Engineer: The target is an ester cyclase from the Terrabacteria group.

Target sequence: MGGDSLLERWFAAGDEGDLDAFDDLLHPDVVVHAPMGLSTEGPDAEKAVWRDALRAMPDIRHDLQEVISLGSTIAARAVVTGTLQGDFAGISANGKSFRIDQGLFAHVREDKIVEAWEIADTASLLRQLGALPE

Starting minibinder sequence: SDDDLTFSADDSDEEVEQKKKARLAQAFSALGEEDLAEEYKRLLEAGEFKNADEAMEAGKQILLDAGDEEAAESLKKLYTFMVGMFKIKRGR

The predicted pose of the binder on its target:
């Protein structure tokens, strides 16, 4: 029997490109918060973001290290890796790889994620990809 | 940290541009001297710029004119990444 949390299942589906699975994991009203006040609303917006990330970084992986569940809250730390092989977010493809830590928090309602926070060091990501000076 | 600068799916094009400008003001304040940041904020509030792209270019030039090339380039790169991520997340 699989004992994986909704958060683990969500990021595994995303990394594998099984984006239709998001409909089973994300609440129709889901809001996903990210740095710089950037958010998505609804599972289709998340699918679009992941589709573009997979296009630009086909080797992207979110390796969840610690996963803690308490009540309706799931929290995790992930190691995120990838290689920039397509243009992404205004950065031209350059073949550079990155490795960052990402904090993840999710609230669950009706057995689906209804709200989530993705916390990451954007400056470190941009420096590793050659988009910001050291 | 003001969540009133969070982008919403229901934002009009004008609201998106205003939030982009507000985030430019925040980035400029973190990069530039206080007097320059106050002047830039005043220009933004006065509606001096057609859109956020023009506001970014003006902020970059203010920092260049002050001799801070590293801050000017950082402003441009942070803005470019924010706009790029916005397009990916919102399809706009």

Analyst: Every structure and effect on binding here comes from a prediction model, not a laboratory measurement.

Engineer: Is the binder worse after changing methionine 82 to valine?

Analyst: Yes, it is predicted to bind far worse. Met82, on binder helix 4, rests against Met36 in a target loop, and with valine the binder has no reliable placement. Valine is shorter and less suited to a helix, and either could matter. The starting design remains the template, the best so far, on which each mutation is made.

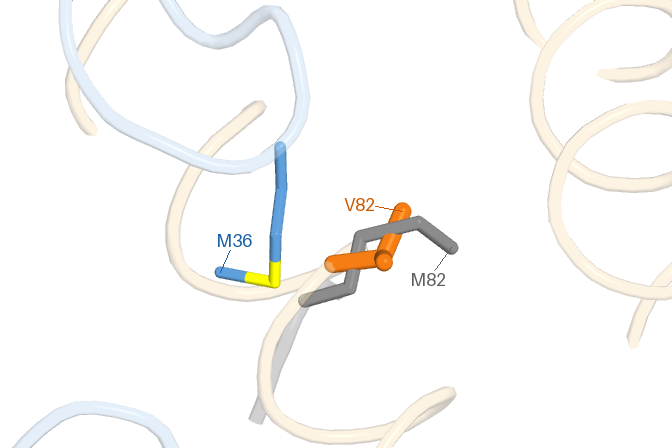
Methionine 82 to valine, overlaid on the template's pose beside target Met36, with the old side chain gray, the new one orange and the target blue. These views use one predicted model apiece and draw its polar contacts as dashes; only those that persist from model to model count as bonds in the text.

Engineer: What's the likely effect of phenylalanine 7 to leucine?

Analyst: Likely a large loss in binding. From a binder loop, Phe7 touches target Leu38 and makes backbone hydrogen bonds to target Gly37 and Ser39. Leucine has the same backbone groups, yet no dependable complex emerges, so the ring may help position this loop. Phe7 stays.

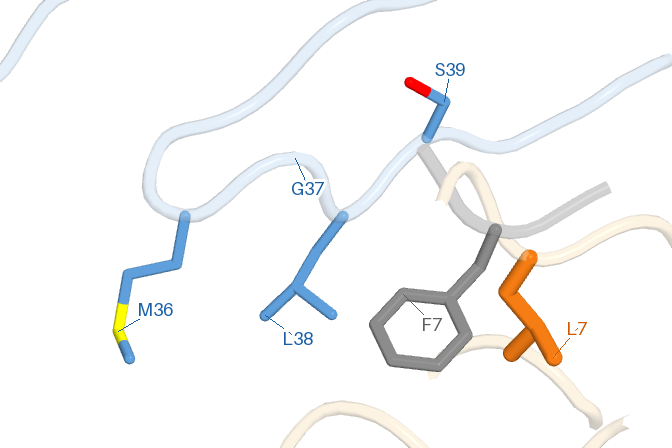
Phenylalanine 7 to leucine, with target Met36, Gly37, Leu38 and Ser39.

Engineer: Would the arginine 23 to glutamine variant be preferred over the template?

Analyst: No, the template is predicted to bind far better. Arg23, on binder helix 1, lies against target Met36 and hydrogen bonds to its backbone. With glutamine, the binder's position becomes uncertain. Glutamine can donate hydrogen bonds too, but it is uncharged and perhaps too short to make this one.

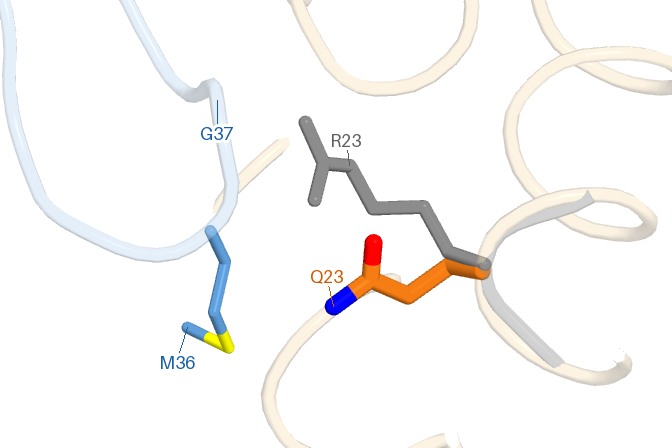
Arginine 23 to glutamine, overlaid on the template's pose, with target Met36 and Gly37.

Engineer: Methionine 82 to leucine: keep or toss?

Analyst: Toss; modelled binding worsens sharply. Leucine suits a helix, but like valine it yields no trustworthy complex. Hydrophobicity alone therefore seems insufficient, and methionine's flexible, unbranched chain may fit beside target Met36 in a way that neither branched residue can.

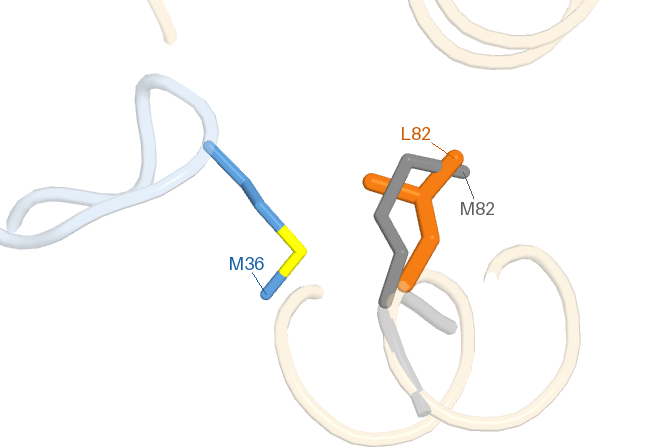
Methionine 82 to leucine, overlaid on the template's pose, with target Met36.

Engineer: What would you expect from changing the binder's isoleucine 88 to leucine?

Analyst: Expect much weaker binding. Ile88, on binder helix 4, contacts both Val49 and Asp52 in a target helix and Phe88 and Ala89 in a target loop. The leucine variant cannot be placed with confidence. The two side chains are the same size but branch differently, which suggests that shape matters here.

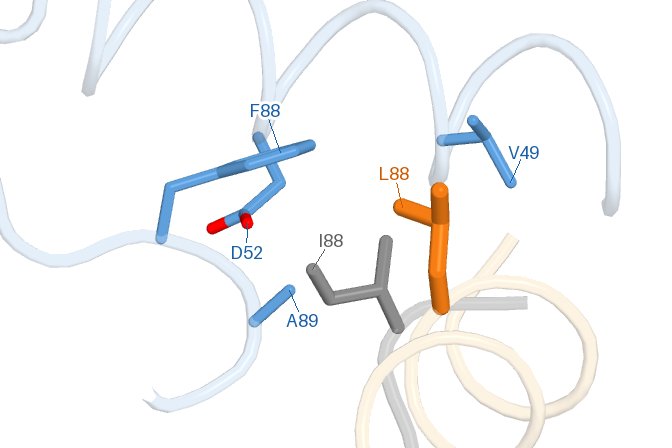
Isoleucine 88 to leucine, overlaid on the template's pose, with target Val49, Asp52, Phe88 and Ala89.

Engineer: Does leucine 78 to alanine impair binding?

Analyst: Yes, predicted binding is severely impaired. Leu78, on binder helix 4, makes a hydrophobic contact with Leu132 in a target loop. Alanine's lone methyl group probably cannot span that gap, and the variant has no convincing binding position.

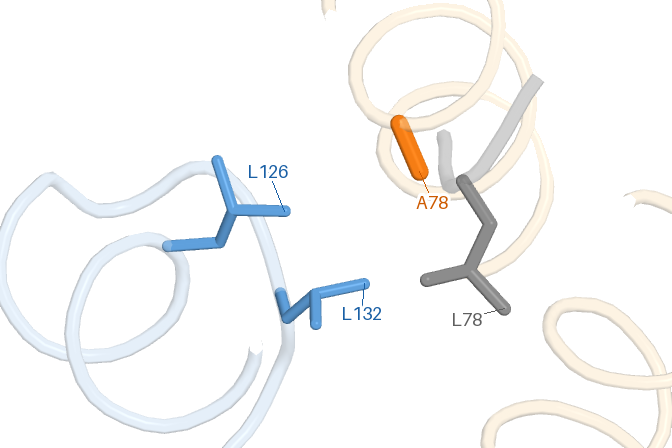
Leucine 78 to alanine, with target Leu126 and Leu132.

Engineer: Is the binder worse than the template after phenylalanine 7 to isoleucine?

Analyst: Yes, it is computed to bind far worse. The template's contacts with target Gly37, Leu38 and Ser39 give way to an uncertain arrangement, as in the leucine round. Both aliphatic replacements fare badly, which points to a need for the ring's size or flatness.

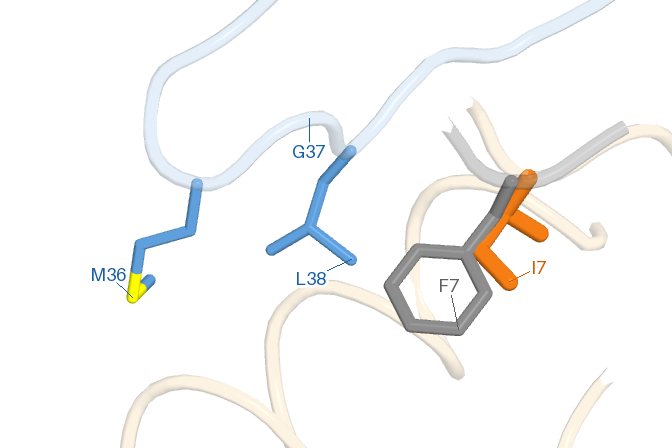
Phenylalanine 7 to isoleucine, overlaid on the template's pose, with target Met36, Gly37 and Leu38.

Engineer: What is methionine 85 to leucine likely to do?

Analyst: It likely causes a large loss in binding. Met85, on binder helix 4, reaches Leu38 on a target strand as well as target Phe88 and Ala89. Leucine leaves the docking unresolved, perhaps because a shorter, forked side chain cannot thread between these nonpolar surfaces. The template is still the starting design.

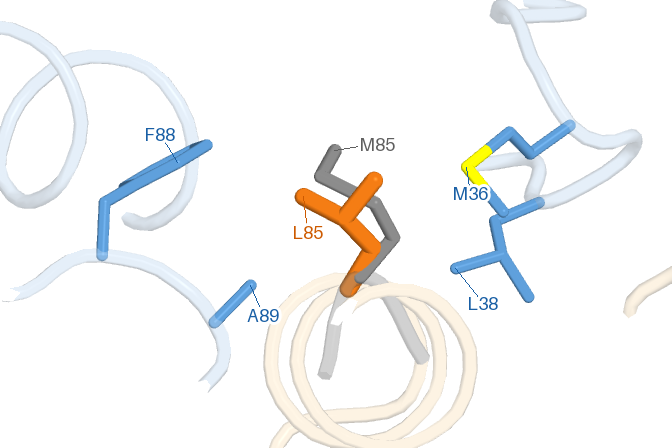
Methionine 85 to leucine, with target Met36, Leu38, Phe88 and Ala89.

Engineer: Would changing the binder's lysine 89 to phenylalanine give a variant preferred over the template?

Analyst: Yes, it is predicted to bind better. Lys89, on binder helix 4, lies against target Leu38, Thr40 and Val49. Phenylalanine keeps those neighbours and adds target Ala34 and Ser39, so a broad, uncharged ring seems to cover this largely nonpolar patch more fully. Elsewhere, binder Met85 shifts from target Leu38 to Met36, and binder Phe7 loses its hydrogen bond to target Ser39. This variant becomes the template.

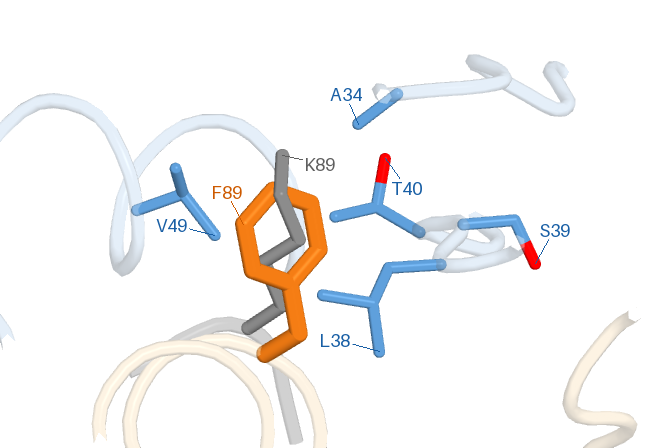
Lysine 89 to phenylalanine, with target Ala34, Leu38, Ser39, Thr40 and Val49.

Engineer: The binder's isoleucine 88 to phenylalanine: keep or toss?

Analyst: Toss; predicted binding falls steeply. Isoleucine fits among target Val49, Asp52, Phe88 and Ala89, whereas the ring gives no credible bound structure. It may be too bulky, but since leucine also fares badly, isoleucine's particular shape is the likelier requirement.

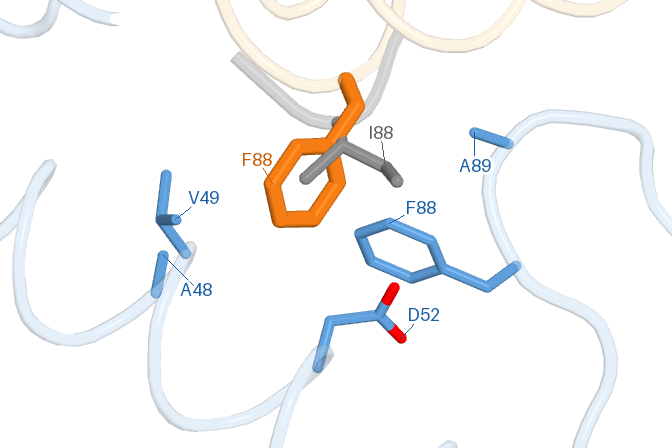
Isoleucine 88 to phenylalanine, with target Ala48, Val49, Asp52, Phe88 and Ala89.

Engineer: What should I expect from phenylalanine 86 to alanine?

Analyst: Expect far weaker binding. Phe86, on binder helix 4, leans on target Leu38, which alanine hardly reaches. Binder Met82 also loses its contact with target Met36, so removing this much bulk may loosen the surrounding packing. The mutation is dropped.

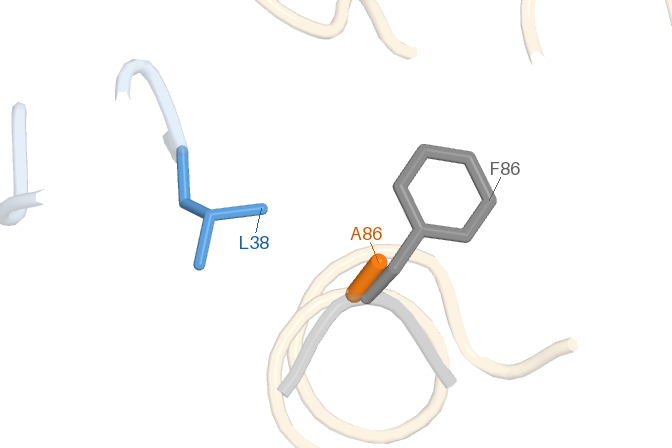
Phenylalanine 86 to alanine, with target Leu38.

Engineer: Does phenylalanine 86 to isoleucine impair binding?

Analyst: No, it improves predicted binding. Isoleucine only grazes target Leu38, just as alanine does, so that contact doesn't explain the gain over phenylalanine. A medium-sized hydrophobic side chain might support the neighbouring residues better than either a ring or a methyl group. The template now carries Ile86 and Phe89.

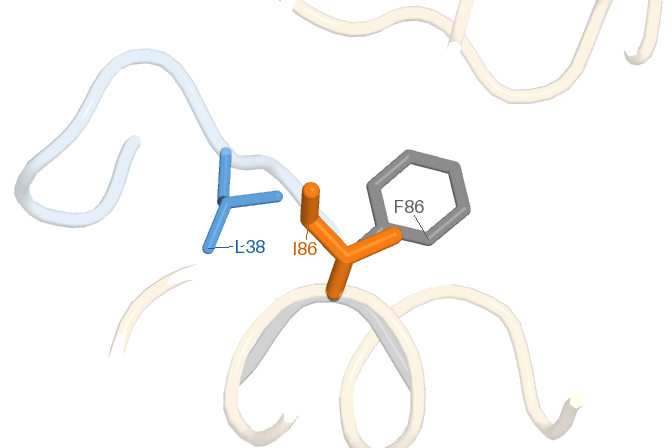
Phenylalanine 86 to isoleucine, with target Leu38.

Engineer: Is the binder worse after changing its phenylalanine 89 to arginine?

Analyst: Yes, it is modelled to bind far worse. Arginine retains target Leu38, Thr40 and Val49 but gives up Ala34 and Ser39, returning to lysine's footprint. Binder Phe7 regains its hydrogen bond to target Ser39, and binder Ser8 forms one with target Glu41, but binder Asp10 comes close to that same negatively charged glutamate. Reduced coverage and charge repulsion may outweigh the added bonds.

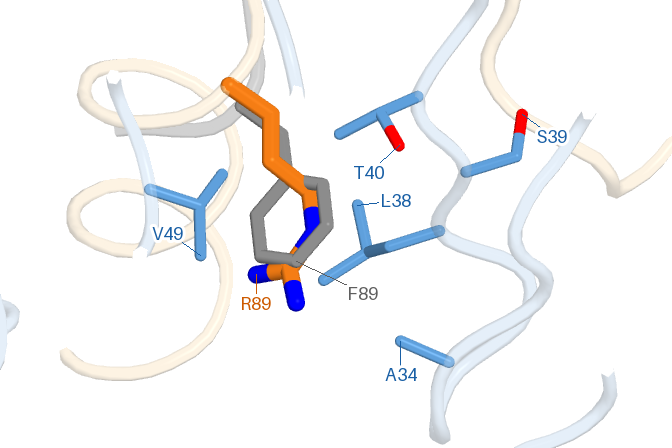
Phenylalanine 89 to arginine, with target Ala34, Leu38, Ser39, Thr40 and Val49.

Engineer: What's the likely effect of phenylalanine 89 to methionine?

Analyst: Likely a large drop in binding. Methionine keeps target Leu38, Ser39, Thr40 and Val49 and loses only Ala34, a small change for such a drop. Since methionine is uncharged, avoiding charge seems insufficient, and the rigid, flat ring probably matters. The template keeps Phe89.

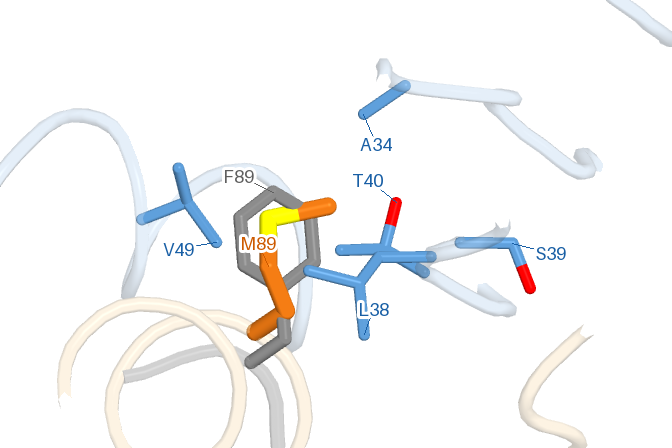
Phenylalanine 89 to methionine, with target Ala34, Leu38, Ser39, Thr40 and Val49.

Engineer: Would the lysine 77 to methionine variant be preferred for engaging the target?

Analyst: Yes, it is computed to bind better than the template. At this position on binder helix 4, both side chains touch Ala131 in a target loop. Methionine offers similar reach without a charge, which may suit that nonpolar neighbour. Binder Phe81 also gains a contact with target Phe88. Met77 joins the template.

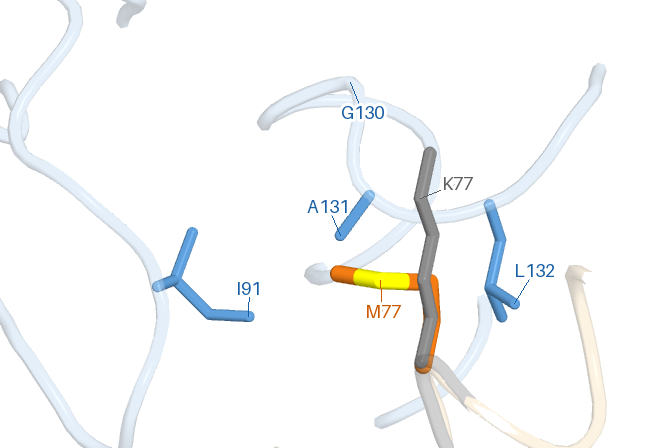
Lysine 77 to methionine, with target Ile91, Gly130, Ala131 and Leu132.

Engineer: Serine 74 to asparagine: keep or toss?

Analyst: Toss; predicted binding worsens. Ser74, on binder helix 4, only brushes target Leu132 and Pro133, while asparagine settles against both. However, binder Phe81 loses target Phe88. The added contact at the edge may come at the expense of packing in the middle.

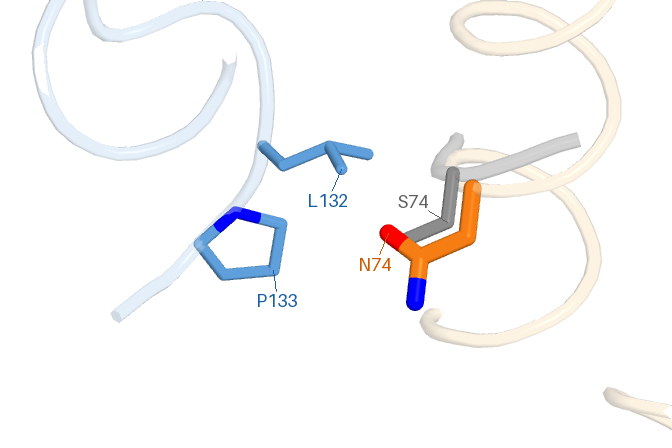
Serine 74 to asparagine, with target Leu132 and Pro133.

Engineer: Which design comes out best overall?

Analyst: The one combining lysine 77 to methionine, phenylalanine 86 to isoleucine and lysine 89 to phenylalanine. It is predicted to bind far better than the start, with a confidently modelled interface.

Its sequence is: SDDDLTFSADDSDEEVEQKKKARLAQAFSALGEEDLAEEYKRLLEAGEFKNADEAMEAGKQILLDAGDEEAAESLKMLYTFMVGMIKIFRGR

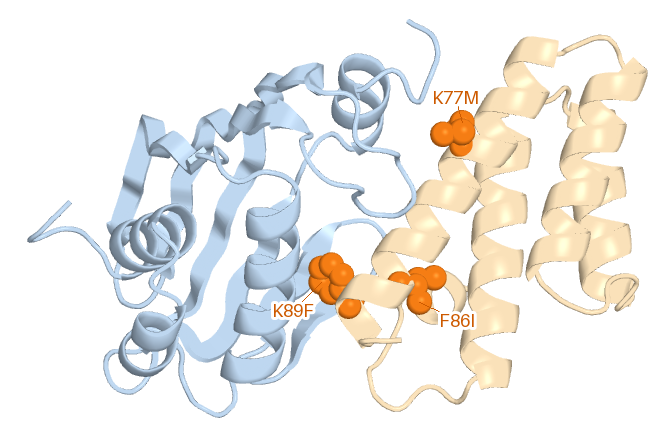
The whole final complex, with the target pale blue, the binder pale orange and the side chains that differ from the start as orange spheres.

Engineer: What does this target want from a binder?

Analyst: The predictions favor a closely fitted hydrophobic face on binder helix 4. Binder Phe81 sits among target Met36, Phe88, Ala89, Ile91, Thr122 and Leu126, though no round varies it. An aromatic ring at binder position 89 covers the target's strand surface and Val49. Isoleucine at binder position 88 bridges a target helix and loop, and flexible methionine at 85 meets the same loop. Binder Met77 and Leu78 supply nonpolar partners for target Ala131 and Leu132.

They also favor keeping binder Phe7 and Arg23, which hydrogen bond to the target's backbone at Gly37 and Met36, respectively. Methionine at binder position 82 and isoleucine at 86 are the best of those tried, although neither is a main contact in the final complex.

On the binder, they argue against branched replacements for Met82 or Met85, aliphatic ones for Phe7, reshaping Ile88, shortening Arg23, alanine at 78 or 86, asparagine at 74, and flexible or charged side chains at 89. Side-chain shape appears to matter as much as hydrophobicity, since even conservative swaps can sharply reduce predicted binding.